# Mutating a minibinder against a bacterial CRM domain-containing protein

The target is a bacterial CRM domain-containing protein.

Target sequence: MLTGKQKRHLRALGHSLKPIIQIGKKEIEEALINEVNAALEHHELIKVKLLESCMLDKHESSEMLARACNAQVAQILGRTFLLYRPAETPVIVLPAAAKPARAQS

Starting binder sequence: SEEEEVQREKRKIKLFITVILYQLRQIKKKYIGKNPKVVKKVDRALKLFEKKKEAVKKSENLEELKEMFEEIQNLLPKEAAEIEKLINQ

Folding the sequences together gives this model.
């Protein structure tokens, strides 16, 4: 699970990304899920755009694609969202997770 | 409108089922030729959820769709648990 700090880091990296996956009129089916998986395999962090012709809800579609691809949603902004899945040897270095409130002992 | 609500609900439920079917197909690919009990159970689950997807496509009643979605949400963890049990044998 990504922390708030980690999501902010990914959002900063994602700001300049162009959407390499675009979702239009077609429903999300296996071919699109495979395309997203392949993109995540190459880039760890990708931007997905819901075109104006897309009738899908952005929160539902981003959640479902993340589940299908074992990825996490780093941002939902307008009609775009960022998906993150680290490689086995991650290229993107995330800031450390916050310590638990009781870690002092 | 009510018709727009029906179509919105249908899209949500069909997407949920599509992800279920995708995940089941990935499990089938992993165990085909390796664990026939898992493959057989996954094939039964695929048929079950494919039928539910077709029923969702045919419905035009919002309350019926909500009942279908609740049924699917209750069914999925039971199917997943049975598959996991077979994998761990």
């Amino acid at each position: 699970m990504l922390t708030g700090k980690q999501k902010r880091h990914l959002r900063a990296l994602g700001h300049s990304l162009k959407p390499i996956i675009q979702i239009g009129k077609k429903e999300i089916e296996e071919a699109l899920i495979n395309e997203v998986n392949a993109a995540l395999e190459h880039h760890e962090l990708i931007k997905v755009k819901l075109l104006e012709s897309c009738m899908l809800d952005k929160h539902e579609s981003s959640e479902m694609l993340a589940r299908a691809c074992n990825a996490q949603v780093a941002q939902i902004l307008g009609r775009t969202f960022l998906l993150y899945r680290p490689a086995e040897t991650p290229v993107i270095v995330l800031p450390a997770a916050a310590k638990p409130a009781r870690a002092q002992s | 409108s009510e018709e727009e609500e029906v179509q919105r609900e249908k899209r949500k439920i069909k997407l949920f089922i599509t992800v279920i079917l995708y995940q089941l197909r990935q499990i089938k690919k992993k165990y085909i030729g390796k664990n026939p009990k898992v493959v057989k159970k996954v094939d039964r689950a695929l048929k079950l959820f494919e039928k539910k997807k077709e029923a969702v496509k045919k419905s035009e009643n919002l309350e019926e769709l909500k009942e279908m979605f609740e049924e699917i949400q209750n069914l999925l963890p039971k199917e997943a648990a049975e598959i996991e049990k077979l994998i761990n044998q």

All structures and binding outcomes here are computed predictions, with no experimental affinity measurements behind them.

## R11K+F16V

R11K+F16V scores below the parent, the best design so far, which changes only when a candidate beats it. On binder helix 1, K11 forms a salt bridge with target E27 but loses arginine's hydrogen bond to the target M55 backbone. The smaller V16 still meets target M64, while binder L15 leaves target S61. Either mutation could be responsible.

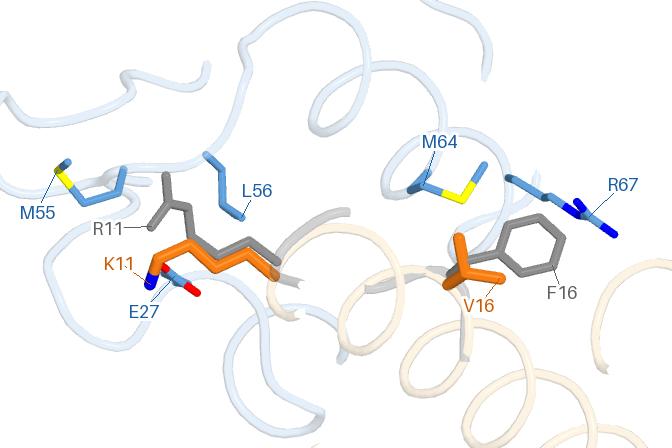
R11K+F16V with target E27, M55 and M64; old side chains are gray, new ones orange and target residues blue. Dashes in these pictures mark polar contacts in a single prediction; the text follows the consensus of the predictions, so the two can differ.

## R11D+Q23M

R11D+Q23M is predicted to weaken binding. Binder D11 lies against target I28, M55 and L56 without the backbone hydrogen bond, and these nonpolar neighbors probably suit a carboxylate poorly. Binder M23 loses glutamine's faint contact with target R67, and binder Y22 its hydrogen bond to target N34. Extra packing around target M55 does not compensate.

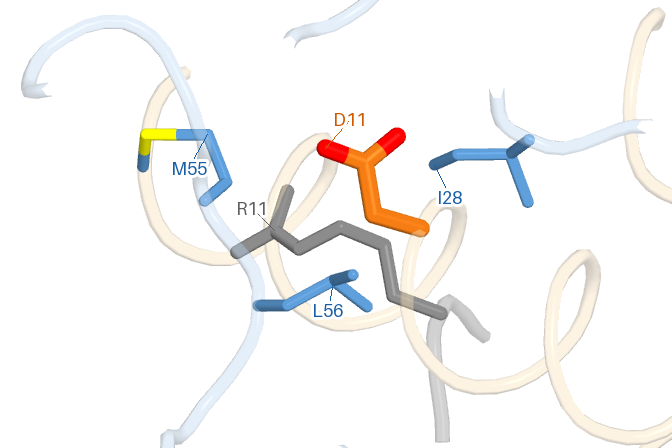
R11D beside target I28, M55 and L56.

## R11K+K14L

R11K+K14L is expected to reduce affinity. Binder K11 bonds to target E27 and the K25 backbone instead of the M55 backbone. Uncharged L14 cannot keep binder K14's salt bridge to E27, so that pairing merely moves to another position.

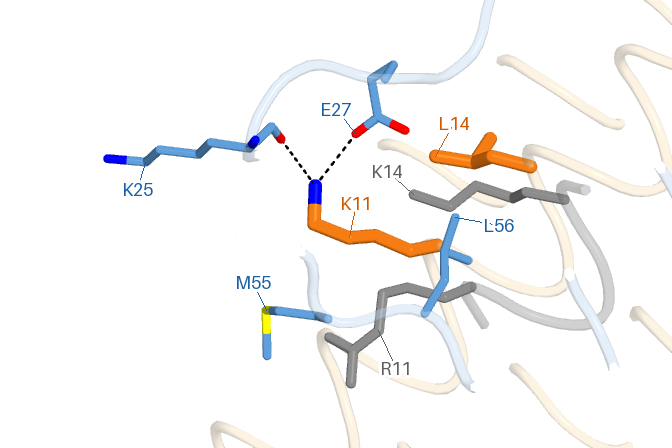
R11K+K14L with target K25, E27, M55 and L56.

## L15Q+Y22M

L15Q+Y22M scores far below the parent, and the binder cannot be placed reliably. In the parent, binder L15 nestles among target I28, S61 and M64, while binder Y22 rests against target E30 and I33 and hydrogen-bonds to N34 and N37. Making the first site polar and removing the second's ring and hydroxyl could each be costly.

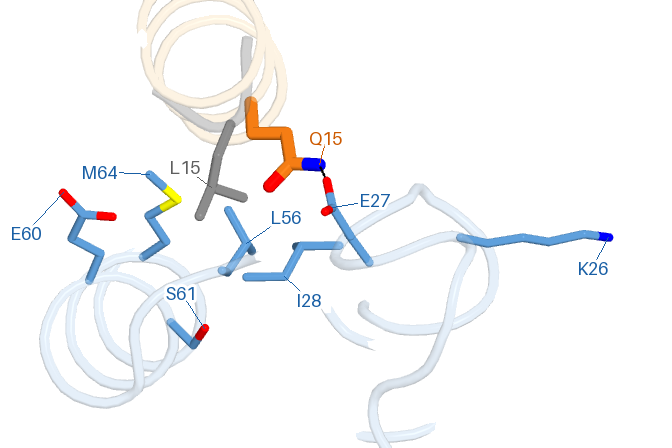
L15Q amid target I28, L56, S61 and M64.

## L15Q+K29S

L15Q+K29S is predicted to be severely damaging. Binder Q15 finds hydrogen bonds to target E27 and the I28 backbone, but the salt bridges from binder K14 and K53 to target E27 and E29 disappear. Binder K29 only grazes target E30 in the parent, so the likelier cause is a polar amide in a largely hydrophobic site.

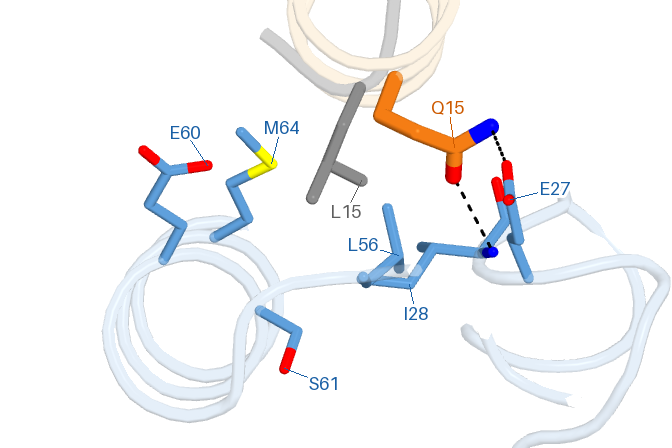
L15Q with target E27, I28, L56 and M64.

## T18E+Q26M

T18E+Q26M is expected to reduce affinity sharply, and yields no dependable complex. In the parent, binder T18 sits against target E29, and binder Q26 brushes target E30. A longer, negative side chain beside E29 plausibly causes repulsion, although its effect is not separated from that of Q26M.

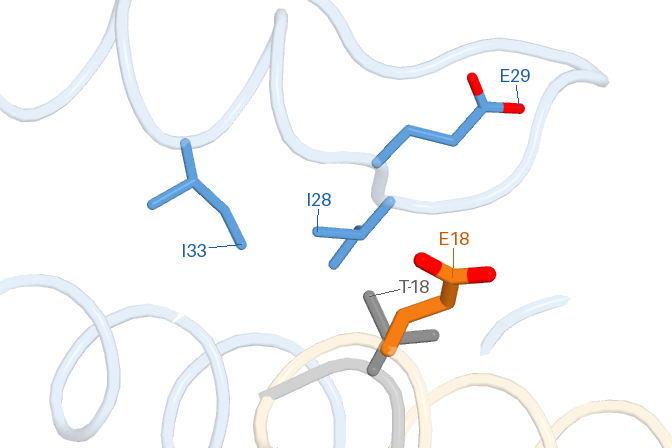
T18E near target I28, E29 and I33.

## K53F+P77A

The K53F+P77A candidate scores below the parent. On binder helix 2, phenylalanine trades a salt bridge with target E29 for marginal contact with target E27 and I28. Binder R11 also loses its packing against target M55, and binder Y22 its bond to target N34. Position 77 has no stable target contact, though replacing proline could alter binder helix 3.

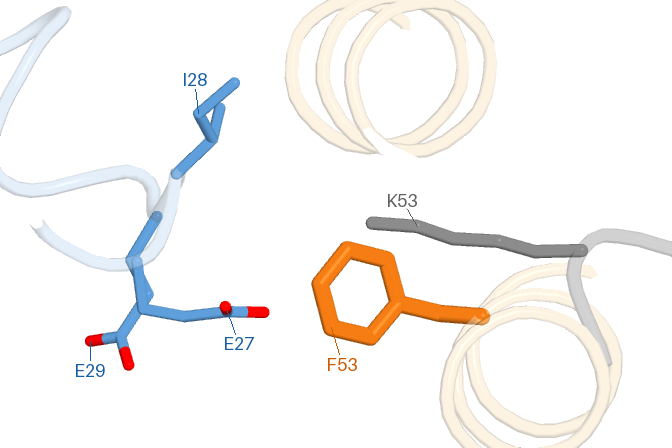
K53F beside target E27, I28 and E29.

## R11K+L15K

R11K+L15K is predicted to weaken binding greatly. The binding geometry is too uncertain to assign new contacts. Other R11K candidates suffer less, which points toward L15K: burying a charge between target I28 and M64 would cost it favorable interactions with water.

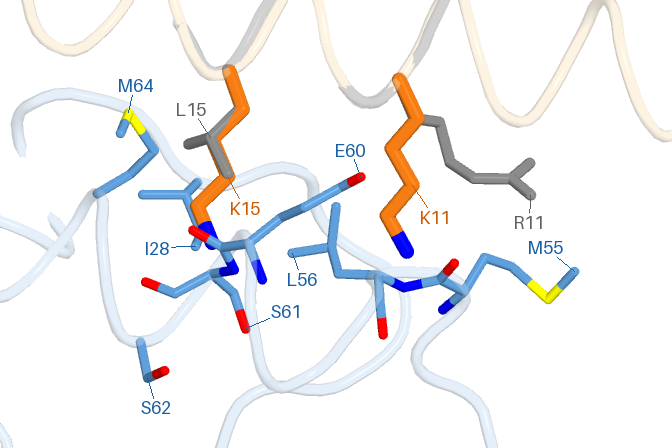
R11K+L15K laid onto the parent's pose, with target I28, M55, E60 and M64.

## Q23E+K41R

Q23E+K41R is predicted to strengthen binding. Where glutamine hardly reaches target R67, binder E23 lies along that side chain and forms a salt bridge, adding a complementary charge with little change in size. Position 41, on binder helix 2, makes no lasting target contact before or after, so Q23E is the likelier contributor. Both mutations enter the new parent.

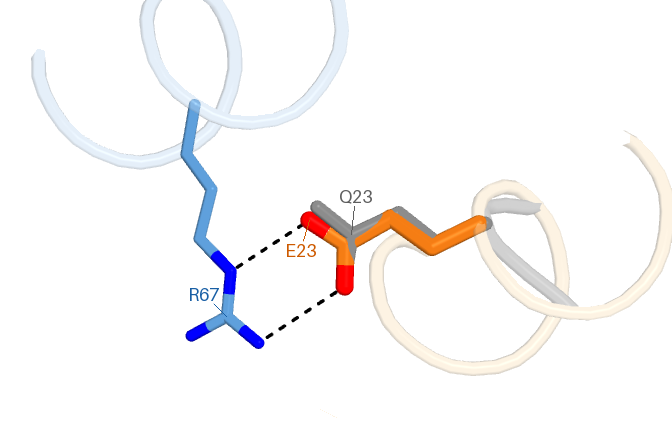
Q23E next to target R67.

## K12L+L15F

K12L+L15F scores far below the new parent. Binder L12 keeps target E60 and adds M64, while binder F15 extends leucine's contacts to target L56 and L65. However, binder R11 moves from target M55 to G24 and K25, and binder Y22 loses target N34. The bulkier ring may gain packing at the expense of the surrounding fit.

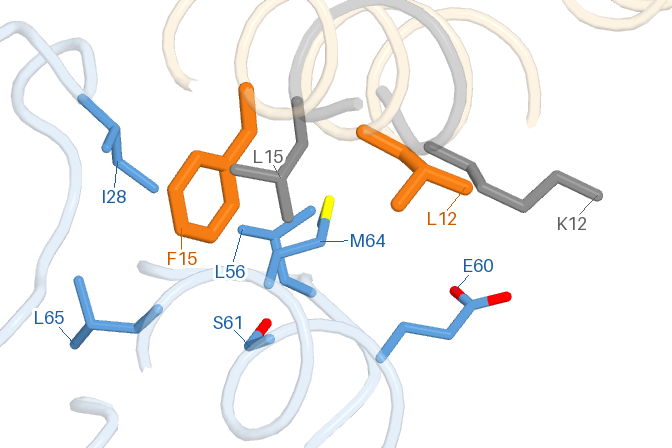
K12L+L15F with target I28, L56, E60, M64 and L65.

## V19W+R25H

With V19W+R25H, affinity is expected to fall steeply, and no trustworthy arrangement emerges. The parent's V19 fits against target M64, R67 and A68, where tryptophan is probably too large. Histidine, shorter and mostly neutral, is also unlikely to preserve binder R25's salt bridge with target E30.

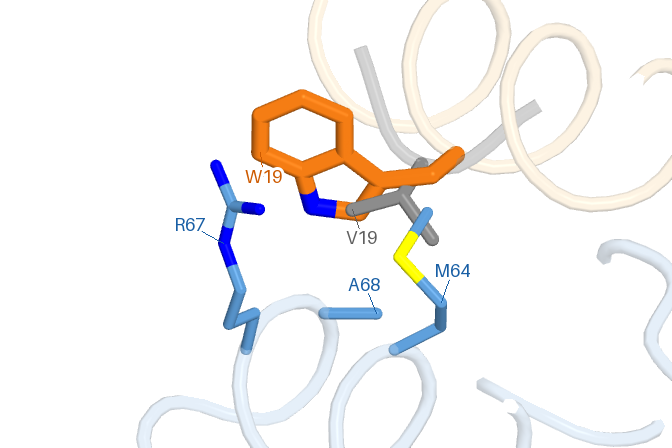
V19W against target M64, R67 and A68.

## R11S+R25Q

R11S+R25Q is predicted to be damaging. Binder S11 only skims target E27, M55 and L56, giving up arginine's packing and backbone hydrogen bond. Binder Q25 loses the salt bridge to target E30. Lost reach and lost charge may both matter.

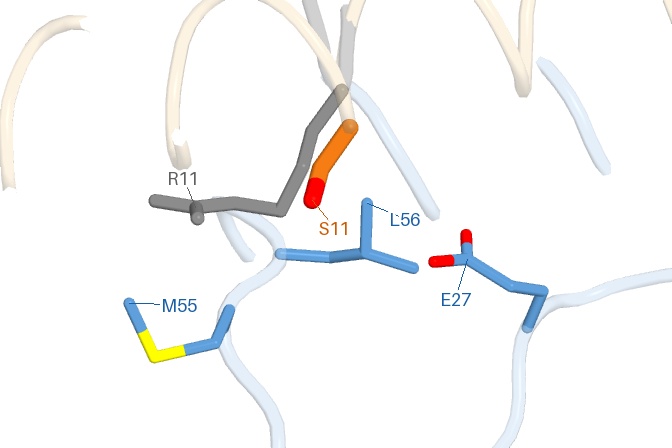
R11S near target E27, M55 and L56.

## Y22L+K53H

Y22L+K53H scores far below the parent, leaving the binder's placement unresolved. Leucine cannot reproduce binder Y22's hydrogen bonds to target N34 and N37, and histidine is a poor substitute for binder K53 opposite target E29. The milder result of K53F+P77A suggests that losing tyrosine matters more.

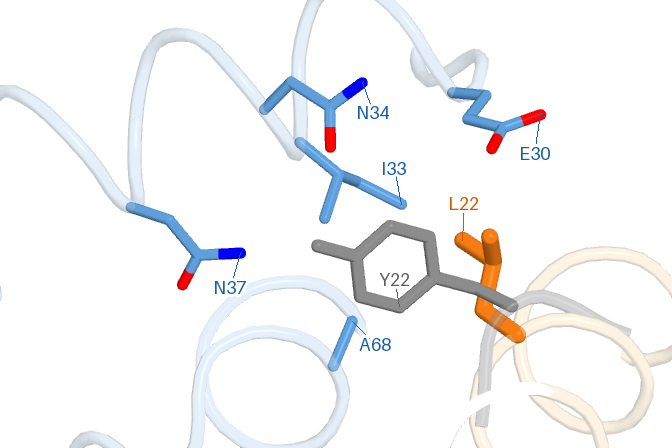
Y22L with target E30, I33, N34 and N37.

## F16L+E23K

F16L+E23K is expected to reduce affinity. Binder L16 retains little of phenylalanine's contact with target M64. Binder K23 hydrogen-bonds to target N70 and the R67 backbone, but puts a like charge where the salt bridge was. The bridges from binder K14 and K53 also vanish.

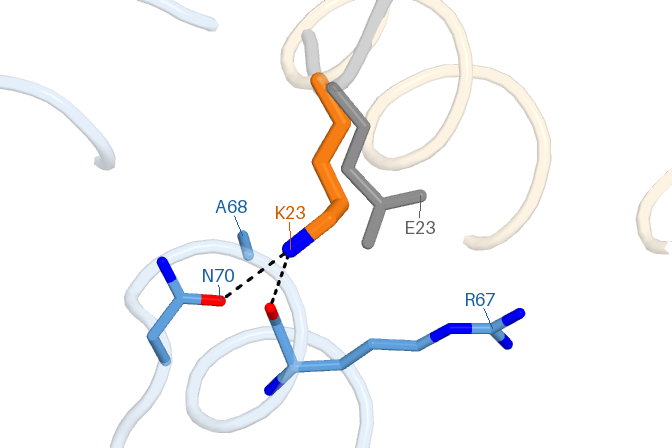
E23K beside target R67, A68 and N70.

## E23Q+Q26N

E23Q+Q26N is predicted to weaken binding substantially. Restoring glutamine at binder position 23 removes the salt bridge to target R67, and the shorter N26 loses a glancing contact with target E30. This supports a role for E23's charge, though the contacts do not fully explain so large a drop.

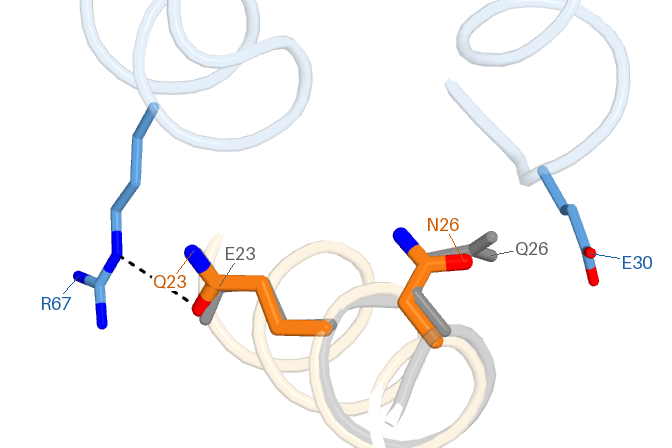
E23Q+Q26N with target E30 and R67.

## F16Y+E23W

The pair F16Y+E23W is predicted to be highly damaging. Binder Y16 still meets target M64, but W23 finds no stable partner and the binder shifts. Binder V19 leaves target R67, Y22 loses target N34, and R11 exchanges its target M55 hydrogen bond for the backbone of target G24, K25 and K26. Losing the R67 salt bridge may permit this movement.

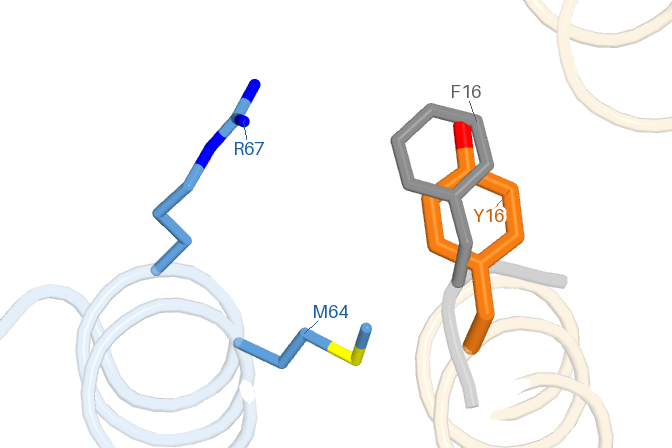
F16Y near target M64 and R67.

## L15I+L76I

L15I+L76I scores below the parent. Binder I15 keeps target M64 and gains L56 but loses I28 and S61, suggesting that branching matters even at equal size. On binder helix 3, I76 gives up leucine's slight contact with target R67.

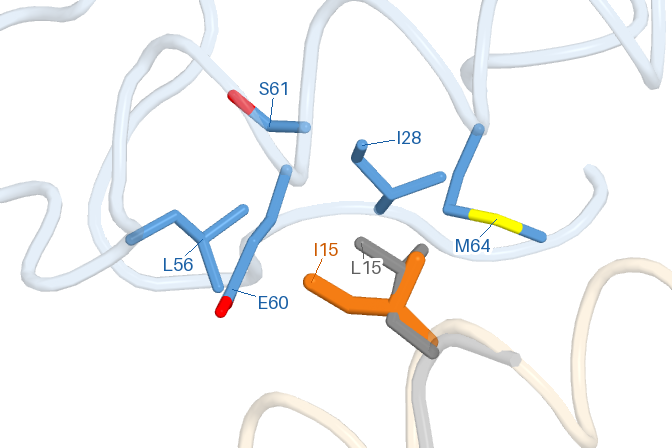
L15I among target I28, L56, S61 and M64.

## E9L+L76D

E9L+L76D is expected to enhance affinity. Binder D76 turns a marginal contact with target R67 into a salt bridge, joining binder E23 from another helix. Binder position 9 has no persistent target contact either way, so L76D offers the more direct explanation, without being isolated.

Elsewhere, binder K12 gains a salt bridge to target E60, and binder L15 trades target S61 for E60. Binder R11 settles against target E27 as binder K14 loses its bridge there. Both mutations are carried forward.

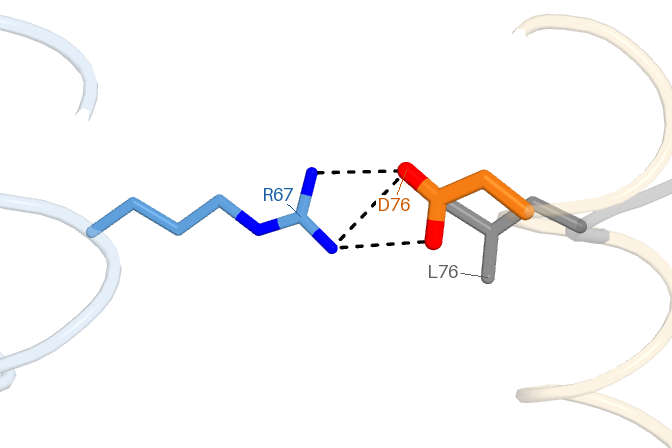
L76D next to target R67.

## F16L+E23D

F16L+E23D scores below this updated parent. Binder D23 keeps the salt bridge to target R67 but, one methylene shorter, loses the packing. Binder L16 again makes scant contact with target M64. A new hydrogen bond from the binder K78 backbone to R67 does not appear to offset these losses.

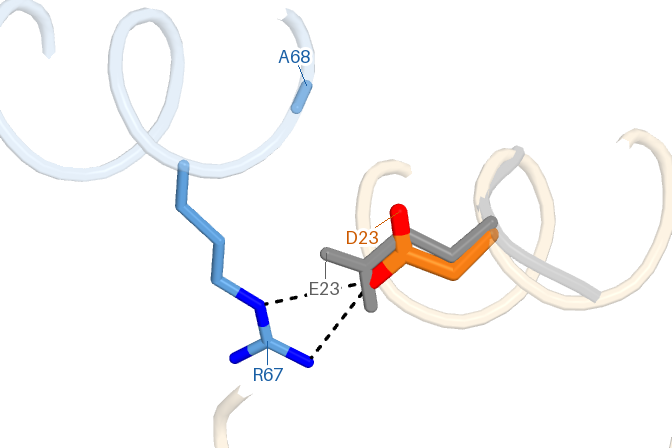
E23D beside target R67 and A68.

## The resulting design

The best design carries E9L+Q23E+K41R+L76D. It scores far above the start, and its interface is predicted with confidence.

Final binder sequence: SEEEEVQRLKRKIKLFITVILYELRQIKKKYIGKNPKVVKRVDRALKLFEKKKEAVKKSENLEELKEMFEEIQNLDPKEAAEIEKLINQ

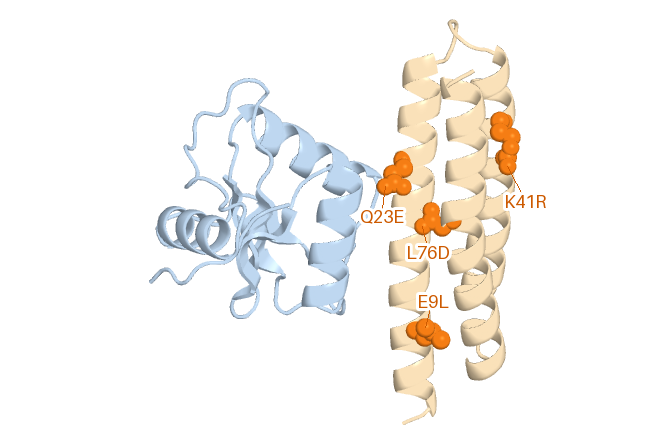
The final complex, with the target pale blue, the binder pale orange and side chains that differ from the start as orange spheres.

## What this target wants from a binder

The predictions favor a closely fitted nonpolar center on binder helix 1: L15 against target I28 and M64, F16 against M64, and compact V19 against M64, R67 and A68. Binder Y22 extends it with a ring against target I33 and hydrogen bonds to target N34 and N37.

Around that center, they favor complementary charges. Both advantageous candidates put an acid beside target R67, as binder E23 or D76, and glutamate's length at position 23 appears to add useful packing. Binder K12 and R25 pair with target E60 and E30, long R11 reaches the target M55 backbone, and small, neutral T18 suits target E29.

Because mutations come in pairs, individual preferences remain inferences. The predictions disfavor polar, charged, aromatic or beta-branched replacements for binder L15, tryptophan at 19, an acid at 18, shorter side chains at 11, and loss of Y22 or E23's charge. They favor preserving this fit over simply adding contacts.